Antibody design against the SAM domain of StAR-related lipid transfer protein 13

An aspartate near the end of a helix sits at the centre of this site, hydrogen-bonded to the backbone of an antibody loop. It belongs to our target, the SAM domain of human StAR-related lipid transfer protein 13. The binder is an antibody Fv.

Target sequence: QQEIEAKEACDWLRAAGFPQYAQLYEDSQFPINIVAVKNDHDFLEKDLVEPLCRRLNTLNKCASMKLD

Starting binder: VH: QITLKESGPTLVKPTQTLTLTCTVSGFSLTDYEVNWIRQPPGKALEWLGVIGKSGFATYNAAFMSRLTITKDNSKNQVVLTMNNMDPVDTATYYCARALDDTNKGTFGYWGQGTLVTVSS VL: DIQMTQSPSSLSASVGDRVTITCKASQDISNNLAWYQQKPGKAPKLLIYDATSRHTGVPDRFSGSGYGTDFTFTISSLQPEDIATYFCQQYKKTPPTFGQGTKLEIK

In silico complex, binder last:
């Protein structure tokens, strides 16, 4: 269930041009600071910021449940 | 006085890894993003990627399989690493910064550039 | 990626002439367009941002217009020091992309 959601989020990240975040998740570097990510993508990727943050939030939730 | 300066090797053999350093002055890397842009001889500029204020990078999809951008805020350095260089990668490499916070996406400050030749 | 098409690719004009260069984007970029001047062996210099706004210190003879997909850069009275290549750049979407340039020469 959570593995399916995480896989779908990572697949989207790779397809949308954000493979680095999928790699960070696989390297157990989540949870991630979504506000900091948003601030680093706020000038050229405005139409992608909301979808990106949504997937990162999903991965944050998935990572928190694994550690618990 | 805002400055950026590229340094690194000027000759690289095919298949080798290129590492370039951009040293910045007059602003903090925690306040502004730094871009890498290259220009093959006689051709248009190509944006390679950017490293943001918080250290997250975004890459041009055409290069992202072999490109890494990192930084060290305390050293005022941004580092470009590009694997598996090919003669078509011969270009002048620039680091650049946005004009200001309100004109993001425009490149108001440029390094002098460094020509990297990829040849046997 | 958004393609930027400039015309003409080269231009020869006399001192005092009005010079016009156009740039067309493959999709709507609103006013997110910049114009640069680049002299041989030098880094680009920003002239115009937001399609129409002159950067500090840029002479009044340089101007830009347009919105959406069709943009124009004008030098109202060409000067000898304006010999350079000029190019546009969109910054609406990643990756930012550049026109291939217009080489301007003096007759």
């Amino acid at each position: 269930q959570q593995e399916i959601e995480a896989k779908e989020a990572c697949d989207w990240l790779r397809a949308a041009g954000f493979p680095q975040y999928a790699q960070l998740y696989e390297d157990s570097q989540f949870p991630i600071n979504i506000v900091a990510v948003k601030n680093d993508h706020d000038f050229l990727e405005k139409d992608l910021v909301e979808p990106l943050c949504r997937r990162l939030n999903t991965l944050n939730k998935c990572a928190s449940m694994k550690l618990d | 006085q805002i400055t950026l300066k590229e340094s690194g090797p000027t000759l690289v053999k095919p298949t080798q890894t290129l590492t370039l350093t951009c040293t910045v002055s007059g602003f903090s890397l925690t306040d502004y993003e730094v871009n890498w842009i290259r220009q093959p001889p006689g051709k248009a500029l190509e944006w390679l990627g950017v490293i943001g204020k918080s250290g997250f990078a975004t890459y041009n999809a055409a290069f992202m399989s072999r490109l890494t951008i990192t930084k060290d805020n305390s050293k005022n350095q941004v580092v470009l690493t590009m694997n598996n260089m090919d003669p078509v990668d011969t270009a002048t490499y620039y680091c650049a910064r946005a004009l200001d916070d309100t004109n993001k996406g425009t490149f108001g400050y440029w390094g002098q550039g460094t020509l990297v030749t990829v040849s046997s | 990626d958004i393609q930027m098409t400039q015309s003409p690719s080269s231009l020869s004009a006399s001192v005092g002439d009005r010079v016009t260069i156009t740039c067309k984007a493959s999709q709507d970029i609103s006013n997110n367009l910049a114009w640069y001047q680049q002299k041989p062996g030098k880094a680009p210099k920003l002239l115009i941002y937001d399609a129409t706004s002159r950067h500090t210190g840029v002479p009044d003879r340089f101007s830009g217009s347009g919105y959406g997909t069709d943009f124009t850069f004008t030098i109202s009275s060409l000067q000898p020091e304006d010999i350079a290549t000029y190019f546009c750049q969109q910054y609406k979407k990643t990756p930012p992309t550049f026109g291939q340039g217009t080489k301007l020469e003096i007759k």

All structures and effects here come from computing and comparing models, and none is measured. Binder residues are marked heavy or light and numbered sequentially along each chain; all other residues are the target's.

At the start, the backbone of heavy residues 53 to 56, in CDR-H2, holds that aspartate, Asp40. Heavy Lys104 in CDR-H3 pairs with Asp42, while CDR-L3 meets Leu44, Glu45 and Asp47. Each step is compared with the parent sequence, the best design up to that point.

Step 1. Changing heavy Phe56 to Tyr, in CDR-H2, is expected to hurt slightly. The phenylalanine lies against target Tyr21, Ala36, Val37 and Asp40. Tyrosine adds only a hydroxyl, but this variant cannot be placed reliably on the target, so the cause is unclear. The parent sequence stands.

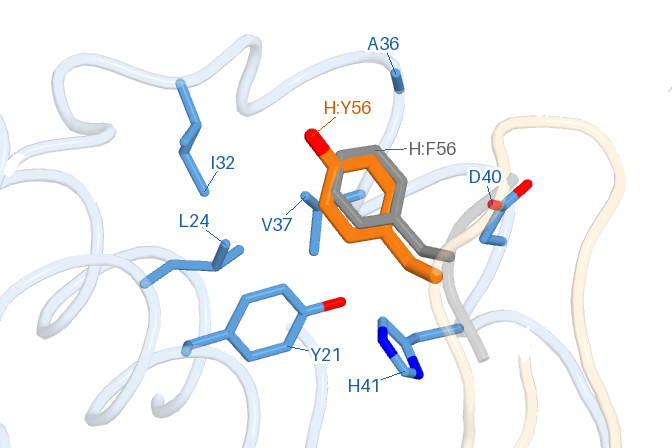
Heavy Phe56 to Tyr, with the old side chain gray, the new one orange, and target residues including Tyr21, Val37 and Asp40 blue. Dashes in these pictures mark polar contacts in a single prediction; the text counts only contacts that most of the models share.

Step 2. Heavy Gly52 to His, also in CDR-H2, is predicted to destabilize the complex. Glycine only grazes target Asp40, and the histidine variant's binding geometry is uncertain. A ring may crowd the loop where it wraps the aspartate. Glycine stays.

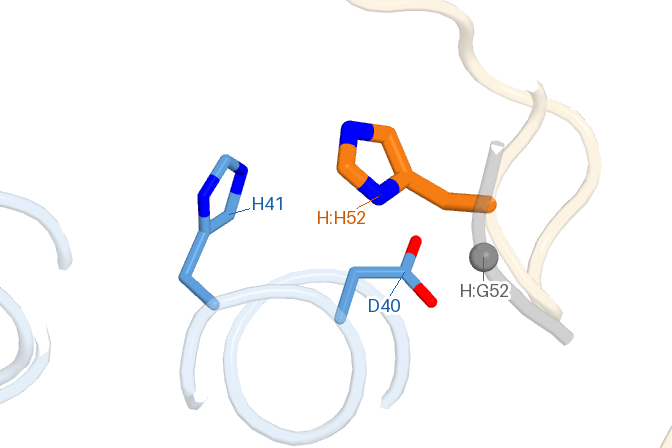
Heavy Gly52 to His, beside target Asp40 and His41.

Step 3. Heavy Thr58 to Tyr, further along CDR-H2, is expected to make little difference. Threonine hydrogen-bonds to target His41 and Glu45. Tyrosine instead bonds to the Ala16 backbone and rests on Gly17, Phe18, Leu44 and Leu48, while light-chain contacts with Leu44 and Asp47 disappear. Gains and losses seem to cancel, and the change is not kept.

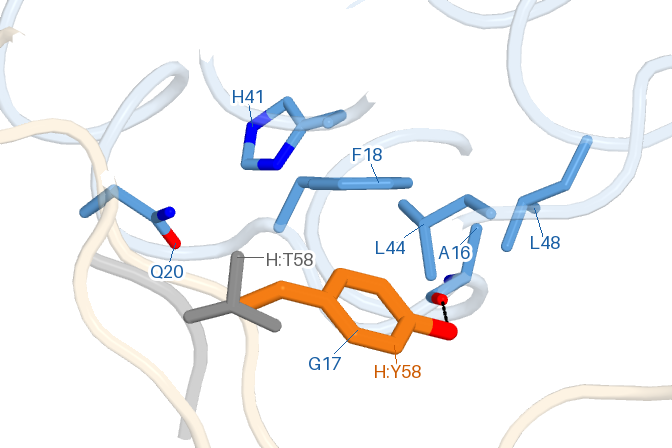
Heavy Thr58 to Tyr, with target Ala16, Phe18, His41 and Leu44.

Step 4. Together, heavy Lys53 to Leu and heavy Thr58 to Lys are expected to hurt. In the parent sequence, the first position bonds to target Asp40 through its backbone, and the second to His41 and Glu45. Without a trustworthy model of the new complex, or either change alone, we cannot assign blame. Both are dropped.

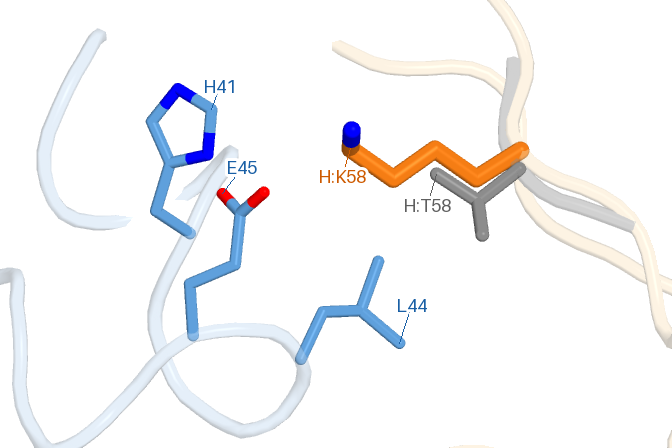
Heavy Thr58 to Lys near target His41, Leu44 and Glu45, with the old binder laid onto the new pose.

Step 5. Light Thr94 to Lys, in CDR-L3, leaves predicted stability about the same. A hydrogen bond to target Glu45 becomes a salt bridge, and the lysine also reaches Leu44 and the Gly17 backbone. However, light Lys93 loses its bridge to Asp47, and heavy Glu33 approaches the like-charged Asp42, which may offset the gain. Threonine remains.

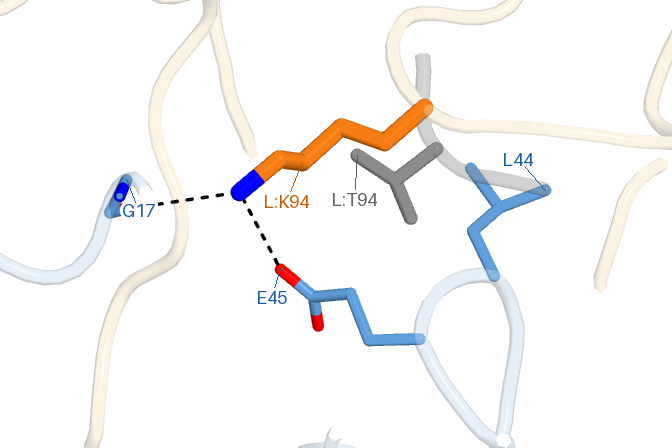
Light Thr94 to Lys, with target Gly17, Leu44 and Glu45.

Step 6. Heavy Phe56 to Tyr, combined with heavy Gly105 to Leu in CDR-H3, is predicted to stabilize the complex. The tyrosine keeps the phenylalanine's contacts. Where glycine only brushes target Phe43 and Leu44, leucine settles against Phe43, and heavy Thr58 now touches both. Since the tyrosine alone is slightly unfavorable, covering this hydrophobic patch with leucine is the likelier source of the gain. Both changes enter the parent sequence.

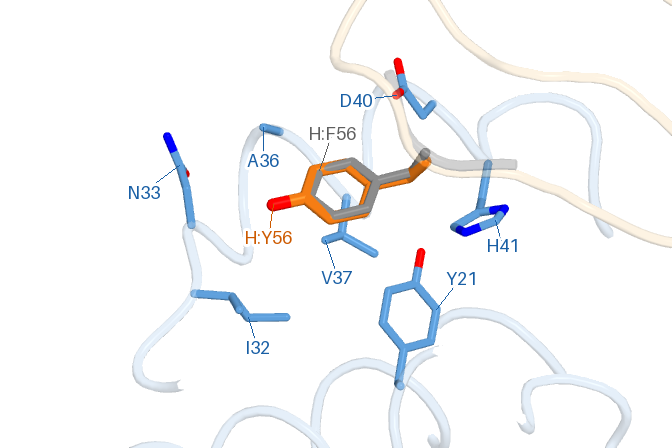
Heavy Phe56 to Tyr, among target Tyr21, Ala36, Val37 and Asp40.

Step 7. Changing heavy Tyr59 to Arg, in CDR-H2, is expected to hurt. The tyrosine leans on target Gln20, whereas arginine makes only glancing contact with Pro19 and Gln20. Although much of the site is acidic, the new charge finds no partner here, so packing is probably lost for nothing in return. Tyrosine is retained.

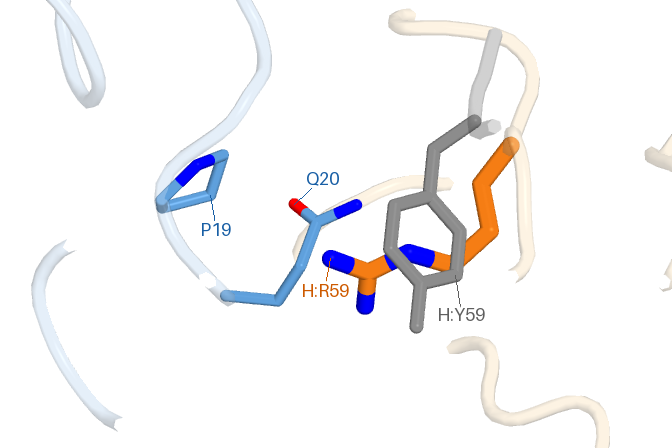
Heavy Tyr59 to Arg, beside target Pro19 and Gln20.

Step 8. Heavy Gly52 to Arg is predicted to destabilize the complex severely. Glycine sits at the edge of target Asp40, and with arginine no dependable arrangement emerges. Read alongside the histidine result, this suggests too little room for a large side chain, even one whose charge complements the aspartate. The change is discarded.

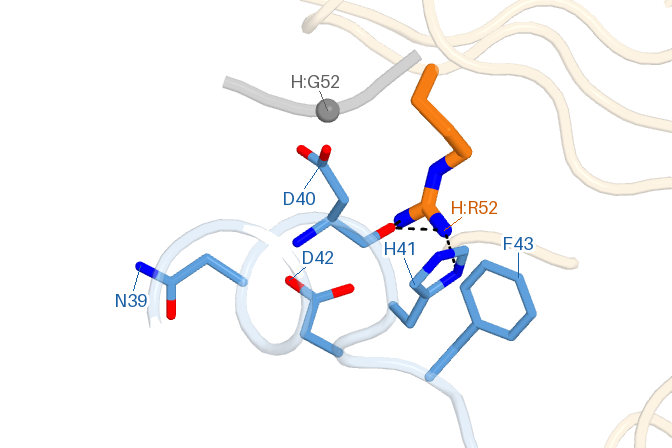
Heavy Gly52 to Arg, with the target stretch from Asn39 to Phe43.

Step 9. The pairing of heavy Thr58 to Ser with light Asn31 to Asp, in CDR-L1, is expected to hurt. Serine keeps the hydrogen bond to target His41 and contact with Phe43 but no longer reaches Leu44, and heavy Leu105 comes off Phe43. Light residue 31 has no consistent target contact in either form. Thinner hydrophobic packing is a plausible cause, though the two changes are not separated. Neither is kept.

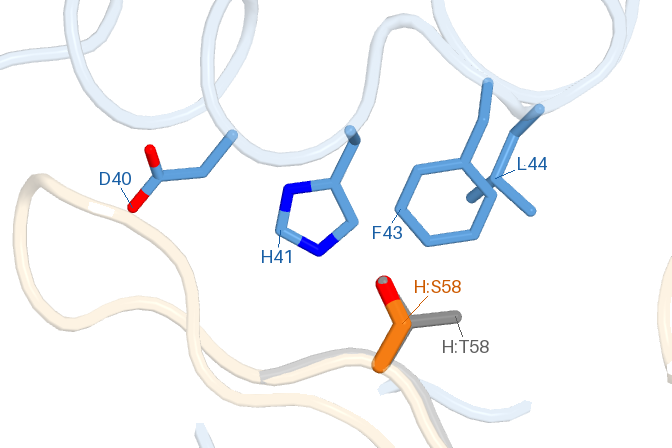
Heavy Thr58 to Ser, with target His41, Phe43 and Leu44.

Step 10. Heavy Ser54 to Tyr, in CDR-H2, is expected to help. In the parent sequence, serine offers just a backbone hydrogen bond to target Asp40. Tyrosine preserves it and lies across Ala36, Asn39 and Asp40. The broad ring probably adds useful packing along the helix while sheltering the existing bond. It is carried forward.

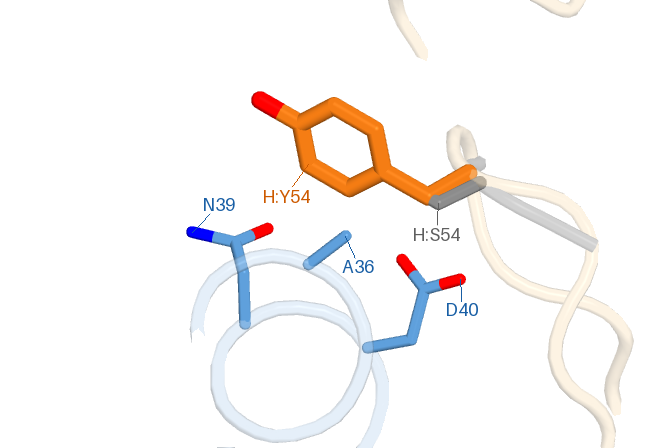
Heavy Ser54 to Tyr, with target Ala36, Asn39 and Asp40.

Step 11. Changing heavy Leu105 to Gly, its starting identity, is predicted to destabilize the complex. Contact from this position to target Phe43 dwindles, and heavy Val50 and heavy Thr58 also lose that ring. Heavy Trp47 and heavy Lys104 touch it instead, apparently without making up the loss. This step isolates the leucine and supports a contribution of its own, so it stays.

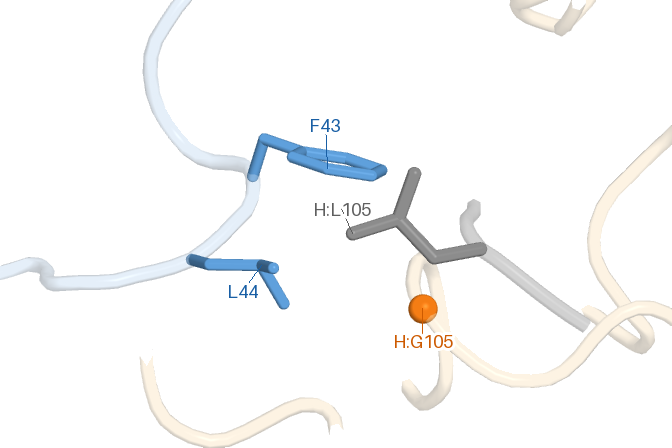
Heavy Leu105 to Gly, beside target Phe43 and Leu44.

Step 12. Heavy Tyr54 to Glu is expected to hurt. Glutamate retains the backbone bond and still meets target Ala36 and Asp40, but not Asn39, and heavy Lys104 loses its hydrogen bond to the Asn39 backbone. Reduced coverage of the helix may be responsible, perhaps along with placing an acid near Asp40. The parent sequence is unchanged.

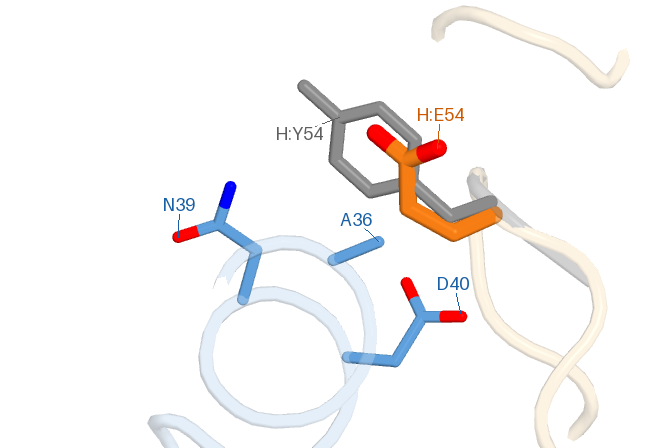
Heavy Tyr54 to Glu, with target Ala36, Asn39 and Asp40.

Step 13. Heavy Thr58 to Phe is predicted to stabilize the complex. The hydrogen bond to target His41 goes, but the ring keeps contact with Phe43 and Leu44 and adds Phe18. Filling this nonpolar cluster seems worth more than the bond. Tyrosine's neutral result in step 3 could reflect either its hydroxyl or the different parent sequence. Phenylalanine is carried forward.

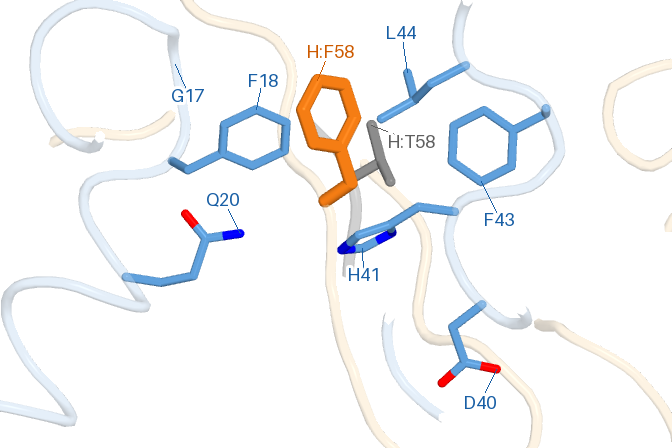
Heavy Thr58 to Phe, among target Phe18, His41, Phe43 and Leu44.

Step 14. A charge reversal, heavy Lys53 to Glu, is expected to hurt. The backbone bond to target Asp40 survives, but a negative side chain now sits close to that aspartate, and heavy Lys104 loses its bond to Asn39. Repulsion is the natural reading: a residue that binds through its backbone still brings its charge along. Lysine remains.

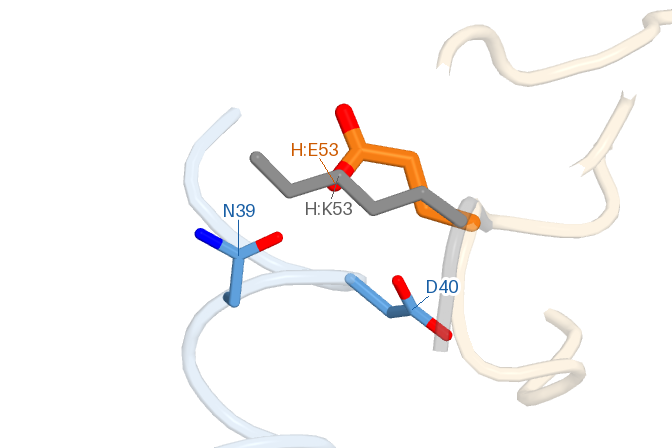
Heavy Lys53 to Glu, beside target Asn39 and Asp40.

Step 15. Heavy Val50 to Trp in CDR-H2 and light Lys93 to Arg in CDR-L3 are jointly predicted to destabilize the complex greatly. Like valine, tryptophan touches target Phe43, and it adds a hydrogen bond to the Asp40 backbone. Arginine forms salt bridges with Glu45 and Asp47, where lysine scarcely reaches Glu45. Heavy Lys104 loses its bond to Asn39, but otherwise these contacts look favorable and do not explain the result. Both changes are dropped.

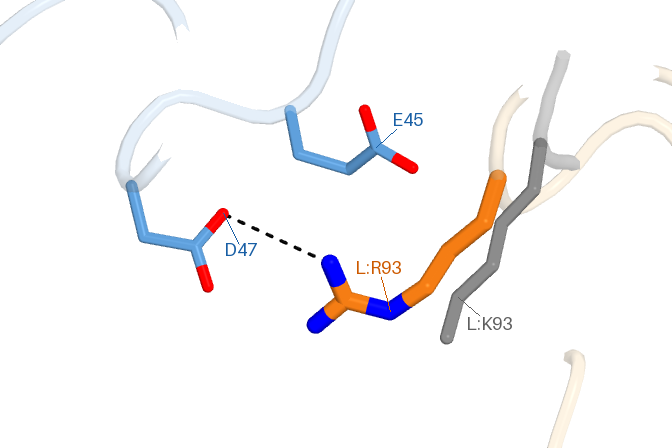
Light Lys93 to Arg, with target Glu45 and Asp47.

Step 16. On its own, heavy Val50 to Trp is expected to hurt badly. Tryptophan again meets target Phe43 and the Asp40 backbone, while heavy Lys104 loses Asn39 and the framework residue heavy Met64 loses Pro19. This change is thus enough to account for the previous result. Its bulk probably disturbs the surrounding fit by more than a new hydrogen bond can repay. Valine stays.

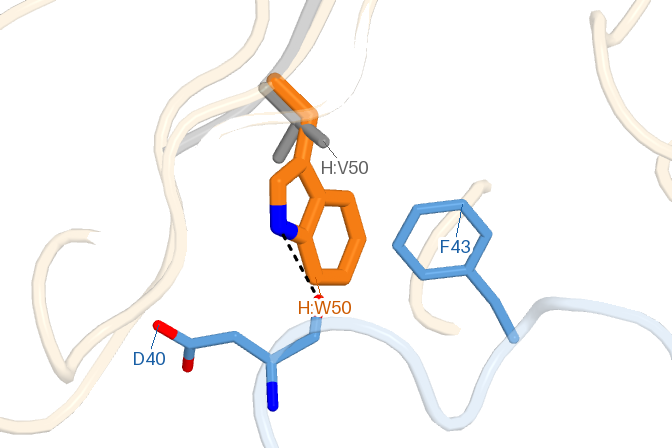
Heavy Val50 to Trp, beside target Asp40 and Phe43.

Step 17. Light Lys93 to His is expected neither to help nor to hurt appreciably. Histidine turns a marginal contact with target Glu45 into a hydrogen bond, while heavy Met64 slips off Pro19. A polar bond here may gain little over bonding to water. The change is not adopted.

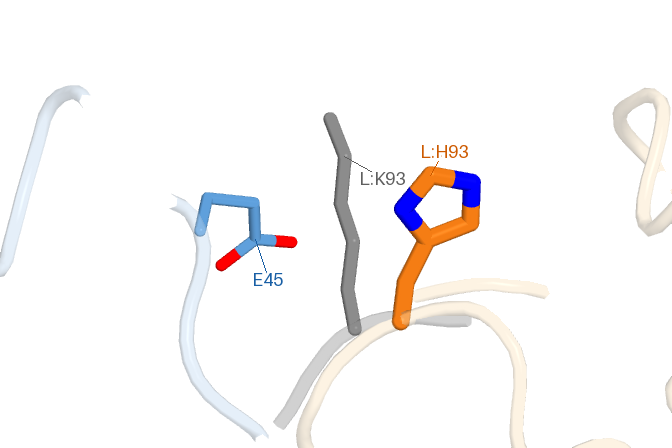
Light Lys93 to His, with target Glu45.

Step 18. Heavy Tyr54 to Gln is predicted to destabilize the complex strongly. Like glutamate, glutamine keeps target Ala36 and Asp40 but loses Asn39, as does heavy Lys104. Heavy Tyr59 also leaves Gln20, and heavy Glu33 nears Asp42. Because a neutral replacement also fares poorly, loss of the ring explains this position better than charge does. Tyrosine is retained.

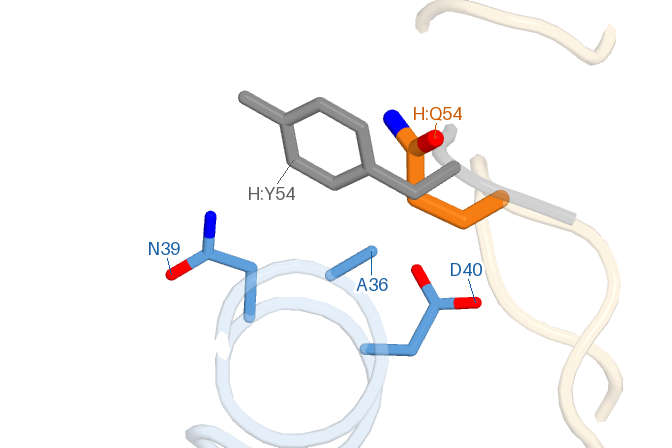
Heavy Tyr54 to Gln, with target Ala36, Asn39 and Asp40.

Step 19. Changing heavy Tyr59 to Lys is expected to hurt a little. Tyrosine rests on target Gln20, whereas lysine makes no lasting contact with the target. As with arginine, a flexible cation seems a poor substitute for the ring, and the parent sequence stands.

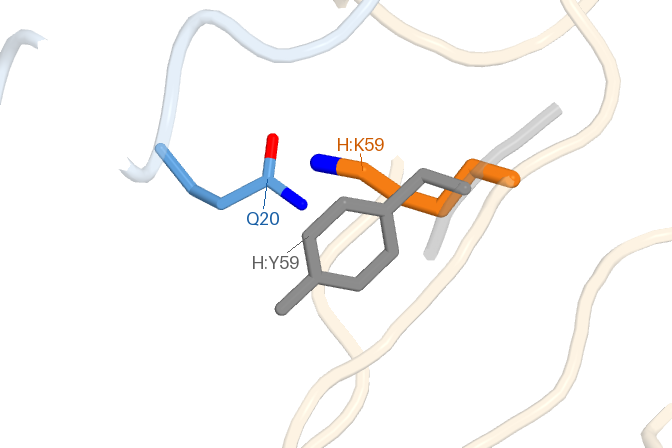
Heavy Tyr59 to Lys, beside target Gln20.

The best design overall is the one from step 13: VH: QITLKESGPTLVKPTQTLTLTCTVSGFSLTDYEVNWIRQPPGKALEWLGVIGKYGYAFYNAAFMSRLTITKDNSKNQVVLTMNNMDPVDTATYYCARALDDTNKLTFGYWGQGTLVTVSS VL: DIQMTQSPSSLSASVGDRVTITCKASQDISNNLAWYQQKPGKAPKLLIYDATSRHTGVPDRFSGSGYGTDFTFTISSLQPEDIATYFCQQYKKTPPTFGQGTKLEIK

It carries heavy Ser54 to Tyr, heavy Phe56 to Tyr, heavy Thr58 to Phe and heavy Gly105 to Leu, with the light chain unchanged. Its complex is predicted to be far more stable than the starting one, and the modelled interface is moderately confident.

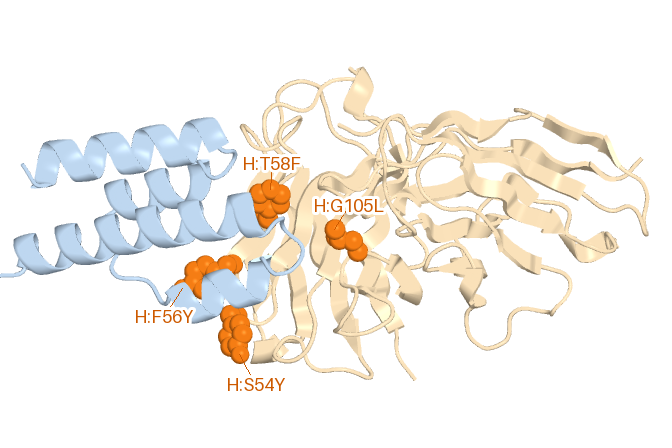
The whole final complex, with the target pale blue, the binder pale orange and side chains that differ from the start as orange spheres.

The predictions favor a binder that holds target Asp40 with the CDR-H2 backbone and surrounds it with rings. Heavy position 54 does best with a tyrosine spanning Ala36 and Asn39. An aromatic at heavy 56 covers Tyr21 and Val37, though nothing shows tyrosine to be better than phenylalanine there, and heavy Tyr59 rests on Gln20. The target's hydrophobic patch of Phe18, Phe43 and Leu44 favors nonpolar partners of suitable size: phenylalanine at heavy 58, leucine at heavy 105 and a compact valine at heavy 50.

The same predictions argue against large side chains at heavy 50 and heavy 52, an acid at heavy 53, and flexible polar replacements for the rings at heavy 54 and heavy 59. Extra polar contacts from CDR-L3 to Glu45 bring no clear expected benefit. Despite the site's many acidic residues, its predicted gains come with well-fitted packing around an undisturbed backbone grip on Asp40.